The target is an acyltransferase from a bacterium of the family Oxalobacteraceae, and the chain used here may be just one domain of the protein. Its binding site spans helices, strands and the loops between them.

Target sequence: MDRLVIPFTTRAEFQQHLASCLSRAQQTLQMFDPDYRIWEMGSSATDGQLRRFLQGGGRLQLVAHDGRQMERDAPRFLRLLKDYGHLIEVRRTSQQLRQLTDSFCIADQRDIVRRFHADHFRGEAVFNGPQDVQTSLERFLTIWIESQPGLYANSTGLSAS

The binder is a 78-residue miniprotein with three helices, and its starting sequence is: SLLIVKLQFQQMLEEAKAFNRFADAGREIAPDVLSDAIKRAEKLVRDVAQYDVFDPEKIAFLKASLARMKEVRRRQRQ

Predicted structure:
């Protein structure tokens, strides 16, 4: 499969490319967004894609500034945490990182869908671009190291095993 | 702090590359999105100047991209 770069400017385009990224993912998913408010993490379509990925043994790492909106609006994702807690790691950024406005999803170290600012829809999807994701992958690791468990207060007990 | 500036610089470099592709293709960018990108790039150019660890070639690329963003904004306003 050849490298594919798709610039986009709308919410629907972001959501469509995110869905494509999730459908292609097999081994790793690494996600960052301040609050995931336009990712539709609670939809049945997203749930089905994530369940397929996790059933195949895929590992998900997710970071946010604030988990409260997803906790209210995405009960299906909280159920995934319960069902696949050994494959899903979720973190909250430290205070010094709360100004970051990134939004991206990296799949299998080769695919990325990103918005350049979480308040805008403009972004870029790259499929089969392992060199294109290296900077964002290093960026994710830096954010991950500076982030802590506890994104979901009191609800993490639902998936404690 | 240096950590935040490093992370913001990395992100702005990626945004500048994508902006150049949009501009090369003749695609318009919403005025508020373009003005916000300009504002963020201007602040970052000032912030990286407070440190001596940033690659001068990447700083030059950001400055050139910022100048191009301003030129595109001028043309879109006509």
């Amino acid at each position: 499969m050849d490298r594919l770069v798709i610039p986009f400017t709308t919410r629907a385009e972001f959501q469509q490319h995110l869905a494509s990224c999730l459908s292609r993912a097999q081994q790793t998913l690494q996600m960052f967004d301040p609050d995931y408010r336009i990712w539709e993490m609670g939809s049945s379509a997203t749930d089905g894609q994530l369940r397929r990925f996790l059933q195949g043994g895929g590992r998900l790492q997710l970071v946010a500034h604030d988990g409260r909106q997803m906790e209210r609006d995405a009960p299906r994702f909280l159920r995934l945490l319960k069902d696949y807690g050994h494959l899903i790691e979720v973190r909250r950024t430290s205070q010094q990182l709360r100004q970051l406005t990134d939004s991206f999803c990296i799949a299998d170290q080769r695919d990325i869908v990103r918005r350049f600012h979480a308040d805008h829809f403009r972004g870029e999807a790259v499929f089969n671009g392992p060199q294109d994701v290296q900077t964002s992958l290093e960026r994710f690791l830096t954010i991950w190291i500076e982030s802590q468990p506890g994104l979901y207060a009191n609800s993490t007990g639902l998936s404690a095993s | 702090s240096l950590l935040i500036v490093k992370l913001q610089f990395q992100q702005m470099l990626e945004e500048a590359k994508a902006f150049n592709r949009f501009a090369d293709a003749g695609r318009e960018i919403a005025p508020d999105v373009l003005s916000d990108a300009i504002k963020r790039a201007e602040k970052l150019v000032r912030d990286v100047a407070q440190y001596d660890v940033f690659d001068p070639e990447k700083i030059a690329f950001l400055k050139a991209s910022l100048a191009r963003m301003k030129e595109v904004r001028r043309r879109q306003r006509q």

All structures and binding effects described here come from computation, and none has been measured in the laboratory.

Helix 1 of the binder supplies most of the starting interface. Near its beginning, L3, I4 and L7 lie against a target patch that includes L97, L100 and T142. Farther along, binder E14, E15 and R21 form salt bridges with target R114, R122 and E124, respectively, while binder A18 rests on target F116. Helix 2 meets the target loop bearing H117 and H120. Each variant is made from, and compared with, the current lead, meaning the best design so far. At first this is the starting design.

The first variant combines Q10T and E15F in helix 1, and predicted affinity decreases sharply. Binder T10 gains a hydrogen bond to target R139, which the glutamine only grazed. F15 still lies against target F116 but cannot replace the glutamate's salt bridge to target R122, and binder D36 loses its hydrogen bond to target H120. The missing charge pair is a plausible cause, although the two substitutions cannot be judged separately.

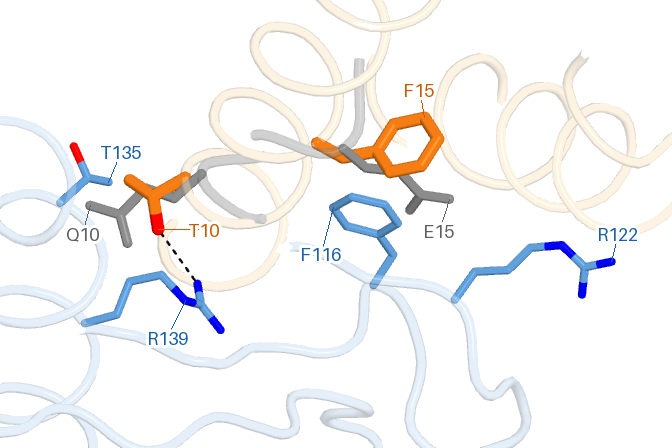
Q10T and E15F near target F116, R122, T135 and R139, with old side chains in gray, new ones in orange and target residues in blue. Dashes in these pictures mark polar contacts in a single prediction; the text counts only contacts that most of the models share.

D36S, in helix 2, leaves predicted affinity about the same. The aspartate forms a hydrogen bond with target H120, whereas the shorter serine scarcely reaches it. That bond therefore seems to contribute little by itself. As with any tie, the current lead is retained.

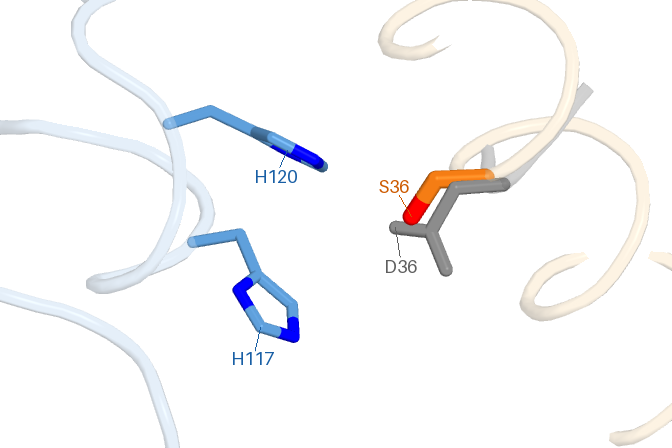
D36S beside target H117 and H120.

Pairing E15S in helix 1 with R40F in helix 2 is predicted to weaken binding. The small, neutral serine gives up the salt bridge to target R122 and most of the contact with target F116. Binder F40 does not keep the arginine's contact with target H117, and binder V33 also loses touch with R122. Removing the acidic partner of R122 again accompanies a setback, though R40F may share the responsibility.

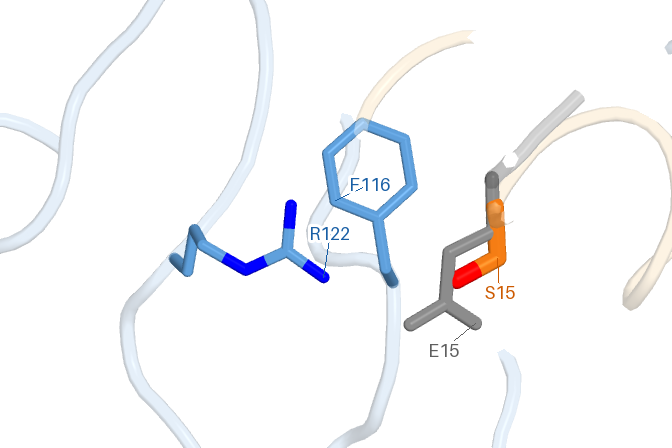
E15S with target F116 and R122.

A variant carrying Q11G in helix 1 and M69L in helix 3 ranks higher. Binder Q11 lay against target D102 and formed a hydrogen bond to the backbone of target F116; glycine does neither and only brushes target R139. Elsewhere, binder S1 gains a hydrogen bond to target Q96 and binder Q10 settles against R139, while binder V33 leaves target R122. Removing a side chain may let helix 1 seat differently. Position 69 has no lasting target contact with either residue, but leucine could affect the binder's own fold, so neither substitution can take sole credit. Both are carried forward in the current lead.

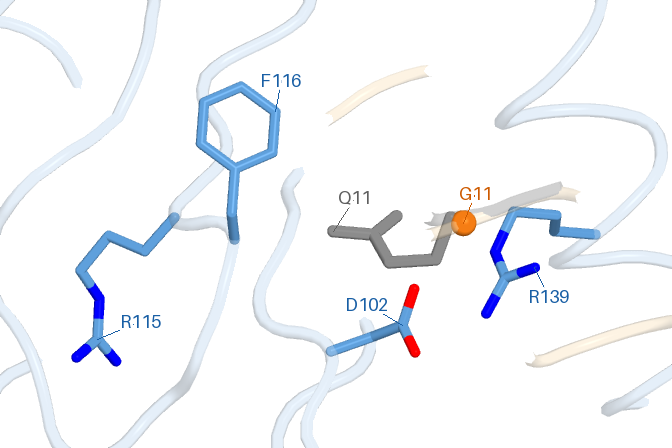
Q11G among target D102, R115, F116 and R139.

With R21M in helix 1, the design is about as likely to bind as before, by the model. The arginine pairs with target E124 but also sits close to the positive charge of target R114. Methionine engages neither, so an attraction and a repulsion disappear together and may roughly cancel. R21 stays.

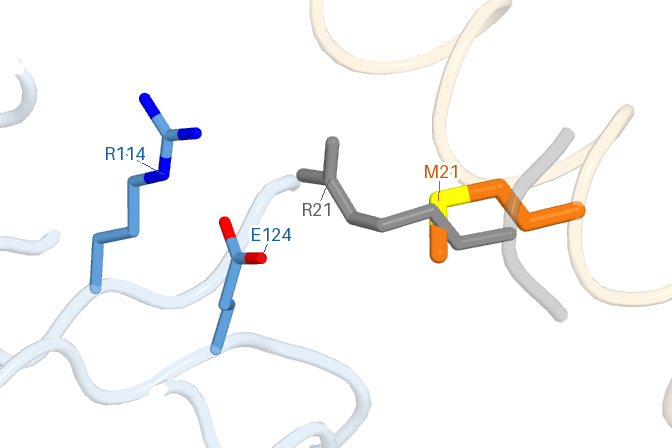
R21M near target R114 and E124.

The helix 1 substitutions L7Q and E15W make the design far less likely to bind, by the model. No reliable bound arrangement emerges, so only the old contacts can be read. Binder L7 nestles against target L100 and T142, with a backbone hydrogen bond to target R139, and binder E15 pairs with target R122. Putting a polar amide in a nonpolar patch while exchanging a charge for a bulky ring may disrupt both regions at once.

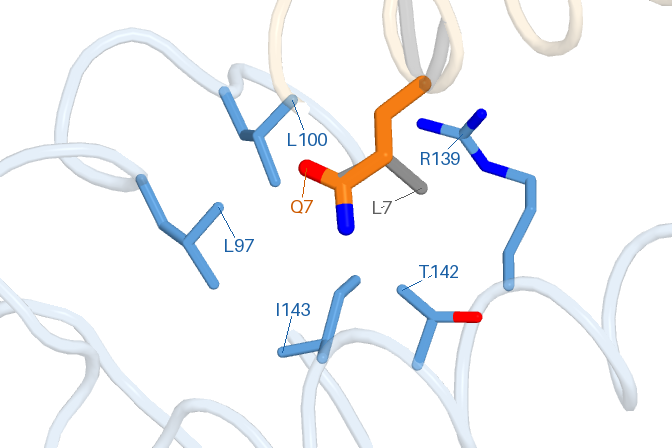
L7Q, with the variant superimposed on the earlier design's pose, near target L97, L100, R139, T142 and I143.

N20H, in helix 1, is predicted to strengthen binding. Neither asparagine nor histidine makes a persistent contact with the target, so the contacts do not explain the gain. Asparagine is generally a poor helix former, and an effect on the binder's own structure is possible but unproven. H20 joins G11 and L69 in the current lead.

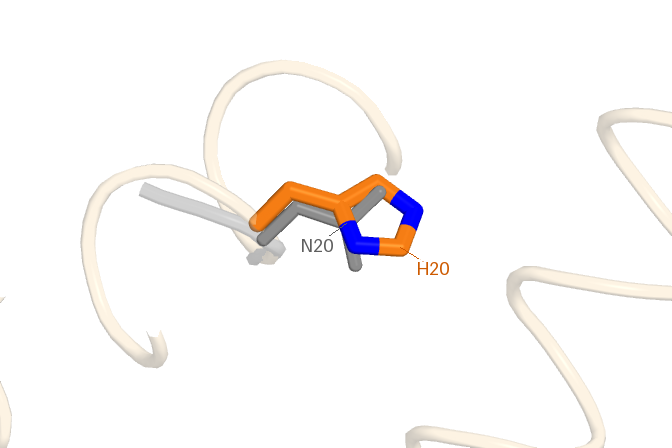
N20H on the binder, with no target residue near enough to be drawn.

When L3H and L7K are introduced near the start of helix 1, predicted affinity decreases greatly, and the binder can no longer be placed on the target with confidence. In the current lead, L3 touches target L97 and E146, and L7 fits against target L100, T142 and I143. Both replacements are more polar, and lysine would bring a positive charge near target R139. Both variants that alter L7 lose a defined binding mode, which suggests a need for a hydrophobic residue there, although each carries a second substitution.

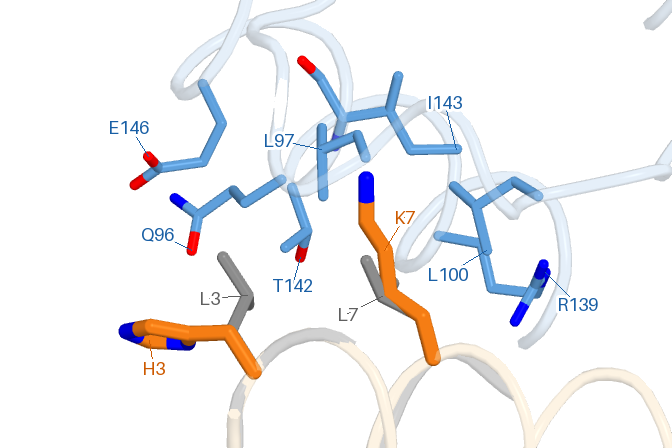
L3H and L7K, overlaid on the earlier design's pose, with target residues including L97, L100, R139, T142 and E146.

The variant with Q10W and E15Q, both in helix 1, ranks much lower. Tryptophan keeps the contacts with target T135 and R139 and adds target E138. Binder Q15 stays against target F116 and forms a hydrogen bond to its backbone, and binder E14 and F19 gain interactions too. However, the amide cannot form the salt bridge to target R122, binder D36 loses its hydrogen bond to target H120, and binder R21 approaches the like charge of target R3. Added contacts need not make a better interface. The lost charge pair is again a suspect, as is the bulk of tryptophan.

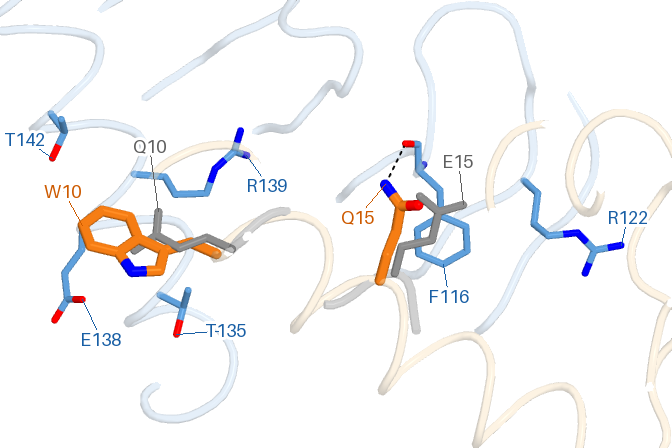
Q10W and E15Q with target F116, R122, T135, E138, R139 and T142.

With F22D, toward the end of helix 1, the modelled interface improves. Phenylalanine lay across target P7, T9 and R122, and aspartate trades that packing for a salt bridge to R122. Binder E15 loses its own bridge to this arginine, so the pairing in effect moves along the helix. Position 22 may be the better place from which to offer R122 a negative charge. D22 is carried forward into the current lead.

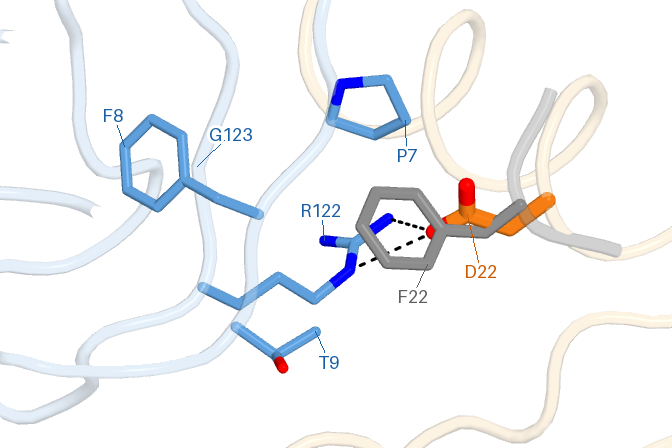
F22D alongside target P7, F8, T9, R122 and G123.

Combining R27V, in the loop after helix 1, with R40M in helix 2 has little effect on predicted affinity. Valine loses a glancing contact with target P7, and methionine loses the contact with target H117. Binder E15 regains its bridge to target R122, and binder R21 is no longer close to target R114. Either these changes are minor or they offset one another, and neither substitution is kept.

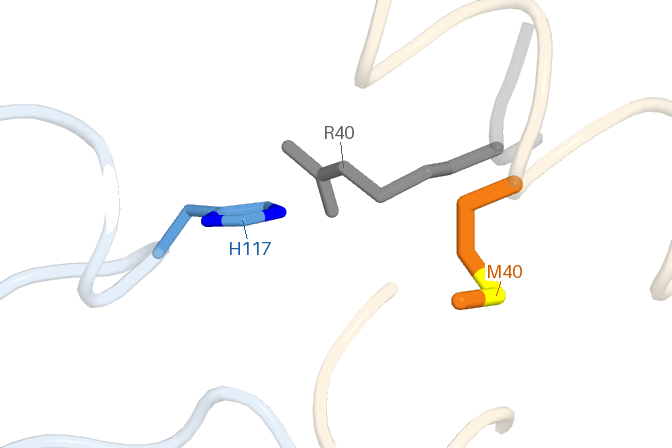
R40M next to target H117.

With I4Y in helix 1 and V33Q in helix 2, the modelled interface deteriorates markedly. Isoleucine fits against target L97, Q99 and L100, but tyrosine retains only Q99 and L100. Binder Q33 keeps the valine's contact with target H120 and also reaches target R122, as does binder I29. The loss of L97 suggests that the large aromatic side chain suits this patch poorly, although a cost from V33Q cannot be excluded.

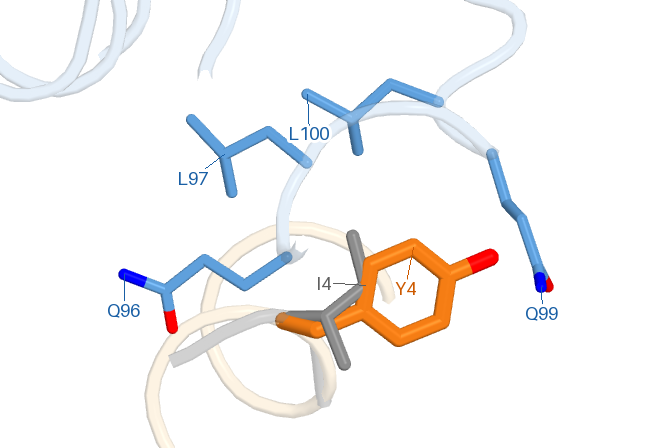
I4Y with target Q96, L97, Q99 and L100.

Q10N shortens a helix 1 side chain by one methylene group, and the variant ranks level with the current lead. Glutamine lies against target T135 and R139 and forms a hydrogen bond to the latter. Asparagine hardly reaches R139, which gains a contact with binder L7. The interactions of Q10 thus appear dispensable or easily compensated, but with no gain the glutamine remains.

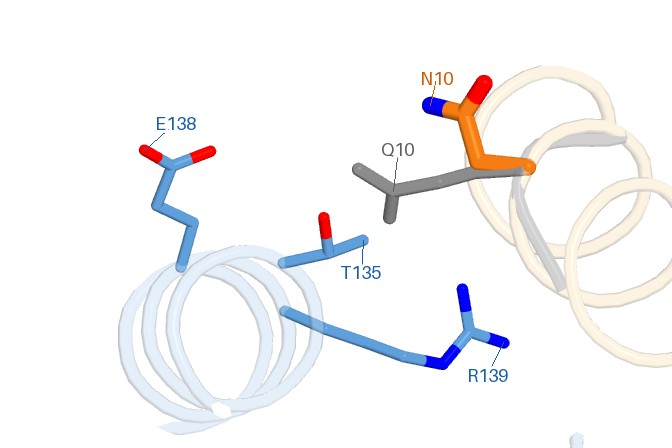
Q10N near target T135, E138 and R139.

F19Q, also in helix 1, is predicted to leave binding essentially unchanged. Both side chains only skim target R122. Small adjustments occur elsewhere: binder L7 and R27 gain packing, while binder Q10 loses its hydrogen bond to target R139. Position 19 seems peripheral enough to accept either an aromatic or a polar residue, and the substitution is not adopted.

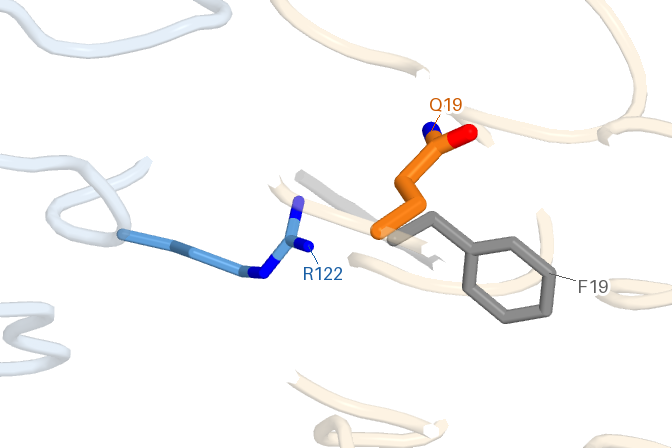
F19Q beside target R122.

The helix 1 variant Q8M ranks about the same as the current lead. Glutamine makes marginal contact with target Q99, and methionine makes equally light contact with target Q99 and L100. A more hydrophobic side chain helps chiefly when it becomes buried, and this one probably lies too far toward the edge of the patch. Q8 is retained.

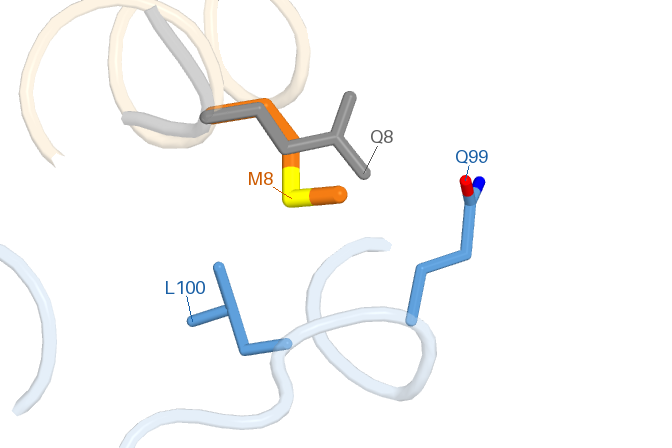
Q8M with target Q99 and L100.

R27L, in the loop between helices 1 and 2, makes no appreciable difference to predicted affinity. The faint contact with target P7 disappears, and binder R21 is no longer near target R114. Like the earlier valine, leucine finds no stable partner, suggesting that this loop position contributes little. The current lead is unchanged.

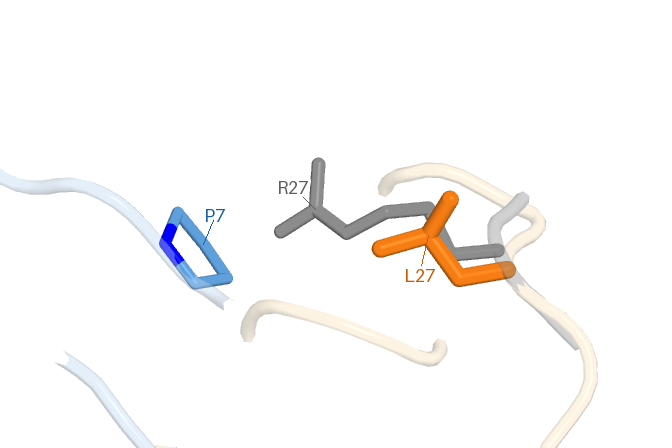
R27L near target P7.

D22K reverses a charge in helix 1 and is predicted to weaken binding severely. The salt bridge to target R122 is lost, and lysine makes no sustained target contact in its place. Binder V33 and D36 also lose, respectively, their packing and hydrogen bond with target H120, and binder Q10 loses its hydrogen bond to target R139. Because this substitution is made alone, it is good evidence that charge matters at position 22. Repulsion from R122 probably adds to the cost of the lost bridge.

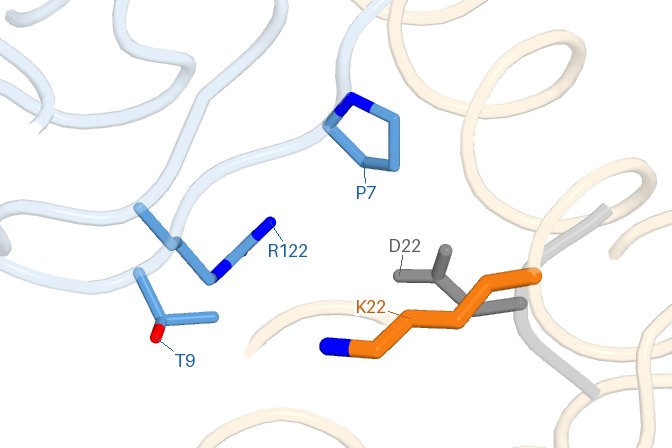
D22K with target P7, T9 and R122.

Together, S1L at the binder's amino terminus and Q10S in helix 1 leave the ranking about where it was. Leucine loses the hydrogen bond to target Q96. Binder S10 gives up target T135 but preserves a hydrogen bond and packing with target R139, while binder L7 gains contact with target R139 and I143. Both positions appear tolerant, and neither substitution is carried forward.

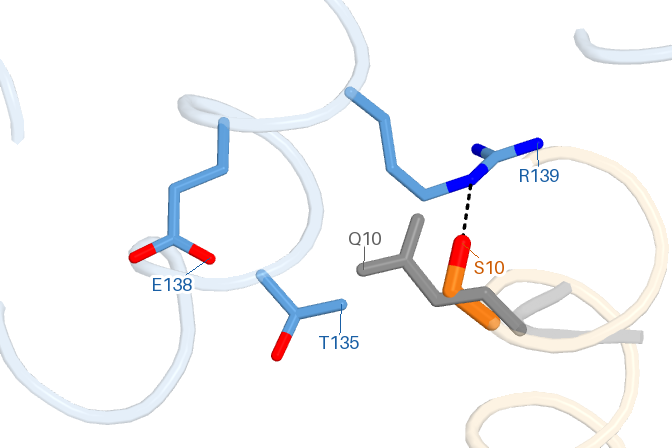
Q10S beside target T135, E138 and R139.

With A18E in helix 1, predicted affinity decreases. Glutamate still rests on target F116, as alanine did, but it brings a negative charge close to target E124. Among other shifts, binder E14 loses its salt bridge to target R114. An acid that suits position 22 thus seems to meet repulsion just one helical turn away, and alanine is kept.

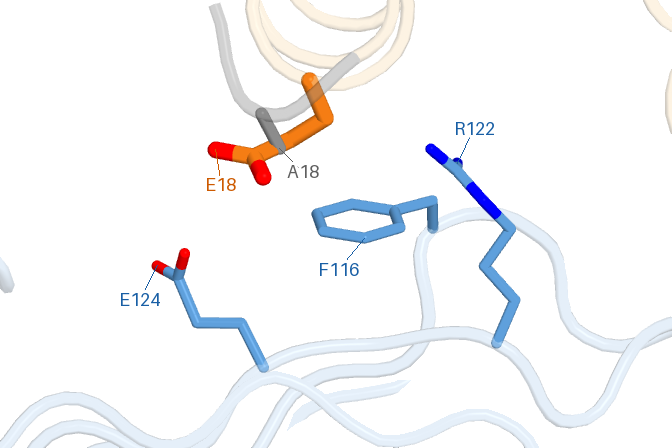
A18E among target F116, R122 and E124.

The best design overall carries Q11G, N20H, F22D and M69L. It ranks far higher than the starting design, and its interface is predicted with confidence.

Final sequence: SLLIVKLQFQGMLEEAKAFHRDADAGREIAPDVLSDAIKRAEKLVRDVAQYDVFDPEKIAFLKASLARLKEVRRRQRQ

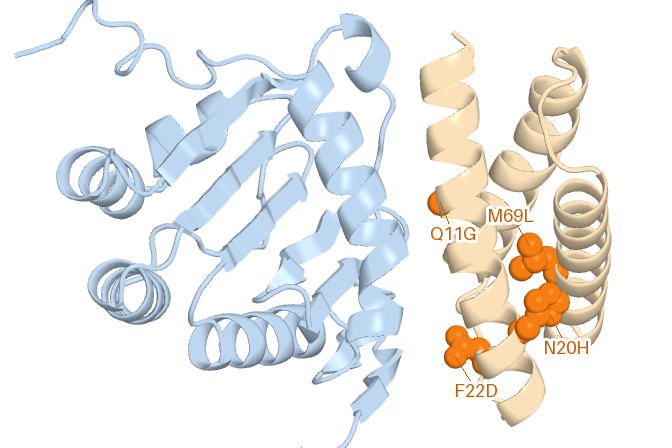
The whole final complex, with the target in pale blue, the binder in pale orange and the side chains that differ from the start as orange spheres.

Against this target, the predictions favor a binder helix that is hydrophobic near its beginning and carries well-placed charges farther along. Binder L3, I4 and L7 cover the patch around target L97, L100 and T142 and appear best kept aliphatic. Variants with polar, charged or aromatic replacements there fare much worse, though each carries two substitutions. The clearest preference is for an acidic partner for target R122, with aspartate at binder position 22 preferred to phenylalanine and strongly preferred to lysine. Binder E15, which lies on target F116 and can also pair with R122, is worth preserving, although its replacements all come with other changes and precede D22. A small, neutral residue suits position 18, and binder E14 supplies a salt bridge to target R114 that no variant tests directly.

The predictions also favor H20 and the combination of G11 with L69, for reasons that direct contacts do not settle. Binder positions 1, 8, 10, 19, 21, 27, 36 and 40 each tolerate at least one replacement, even though several touch the target. The changes to avoid are those that disturb the aliphatic patch, leave target R122 without an acidic partner, or add a like charge beside target R122 or E124.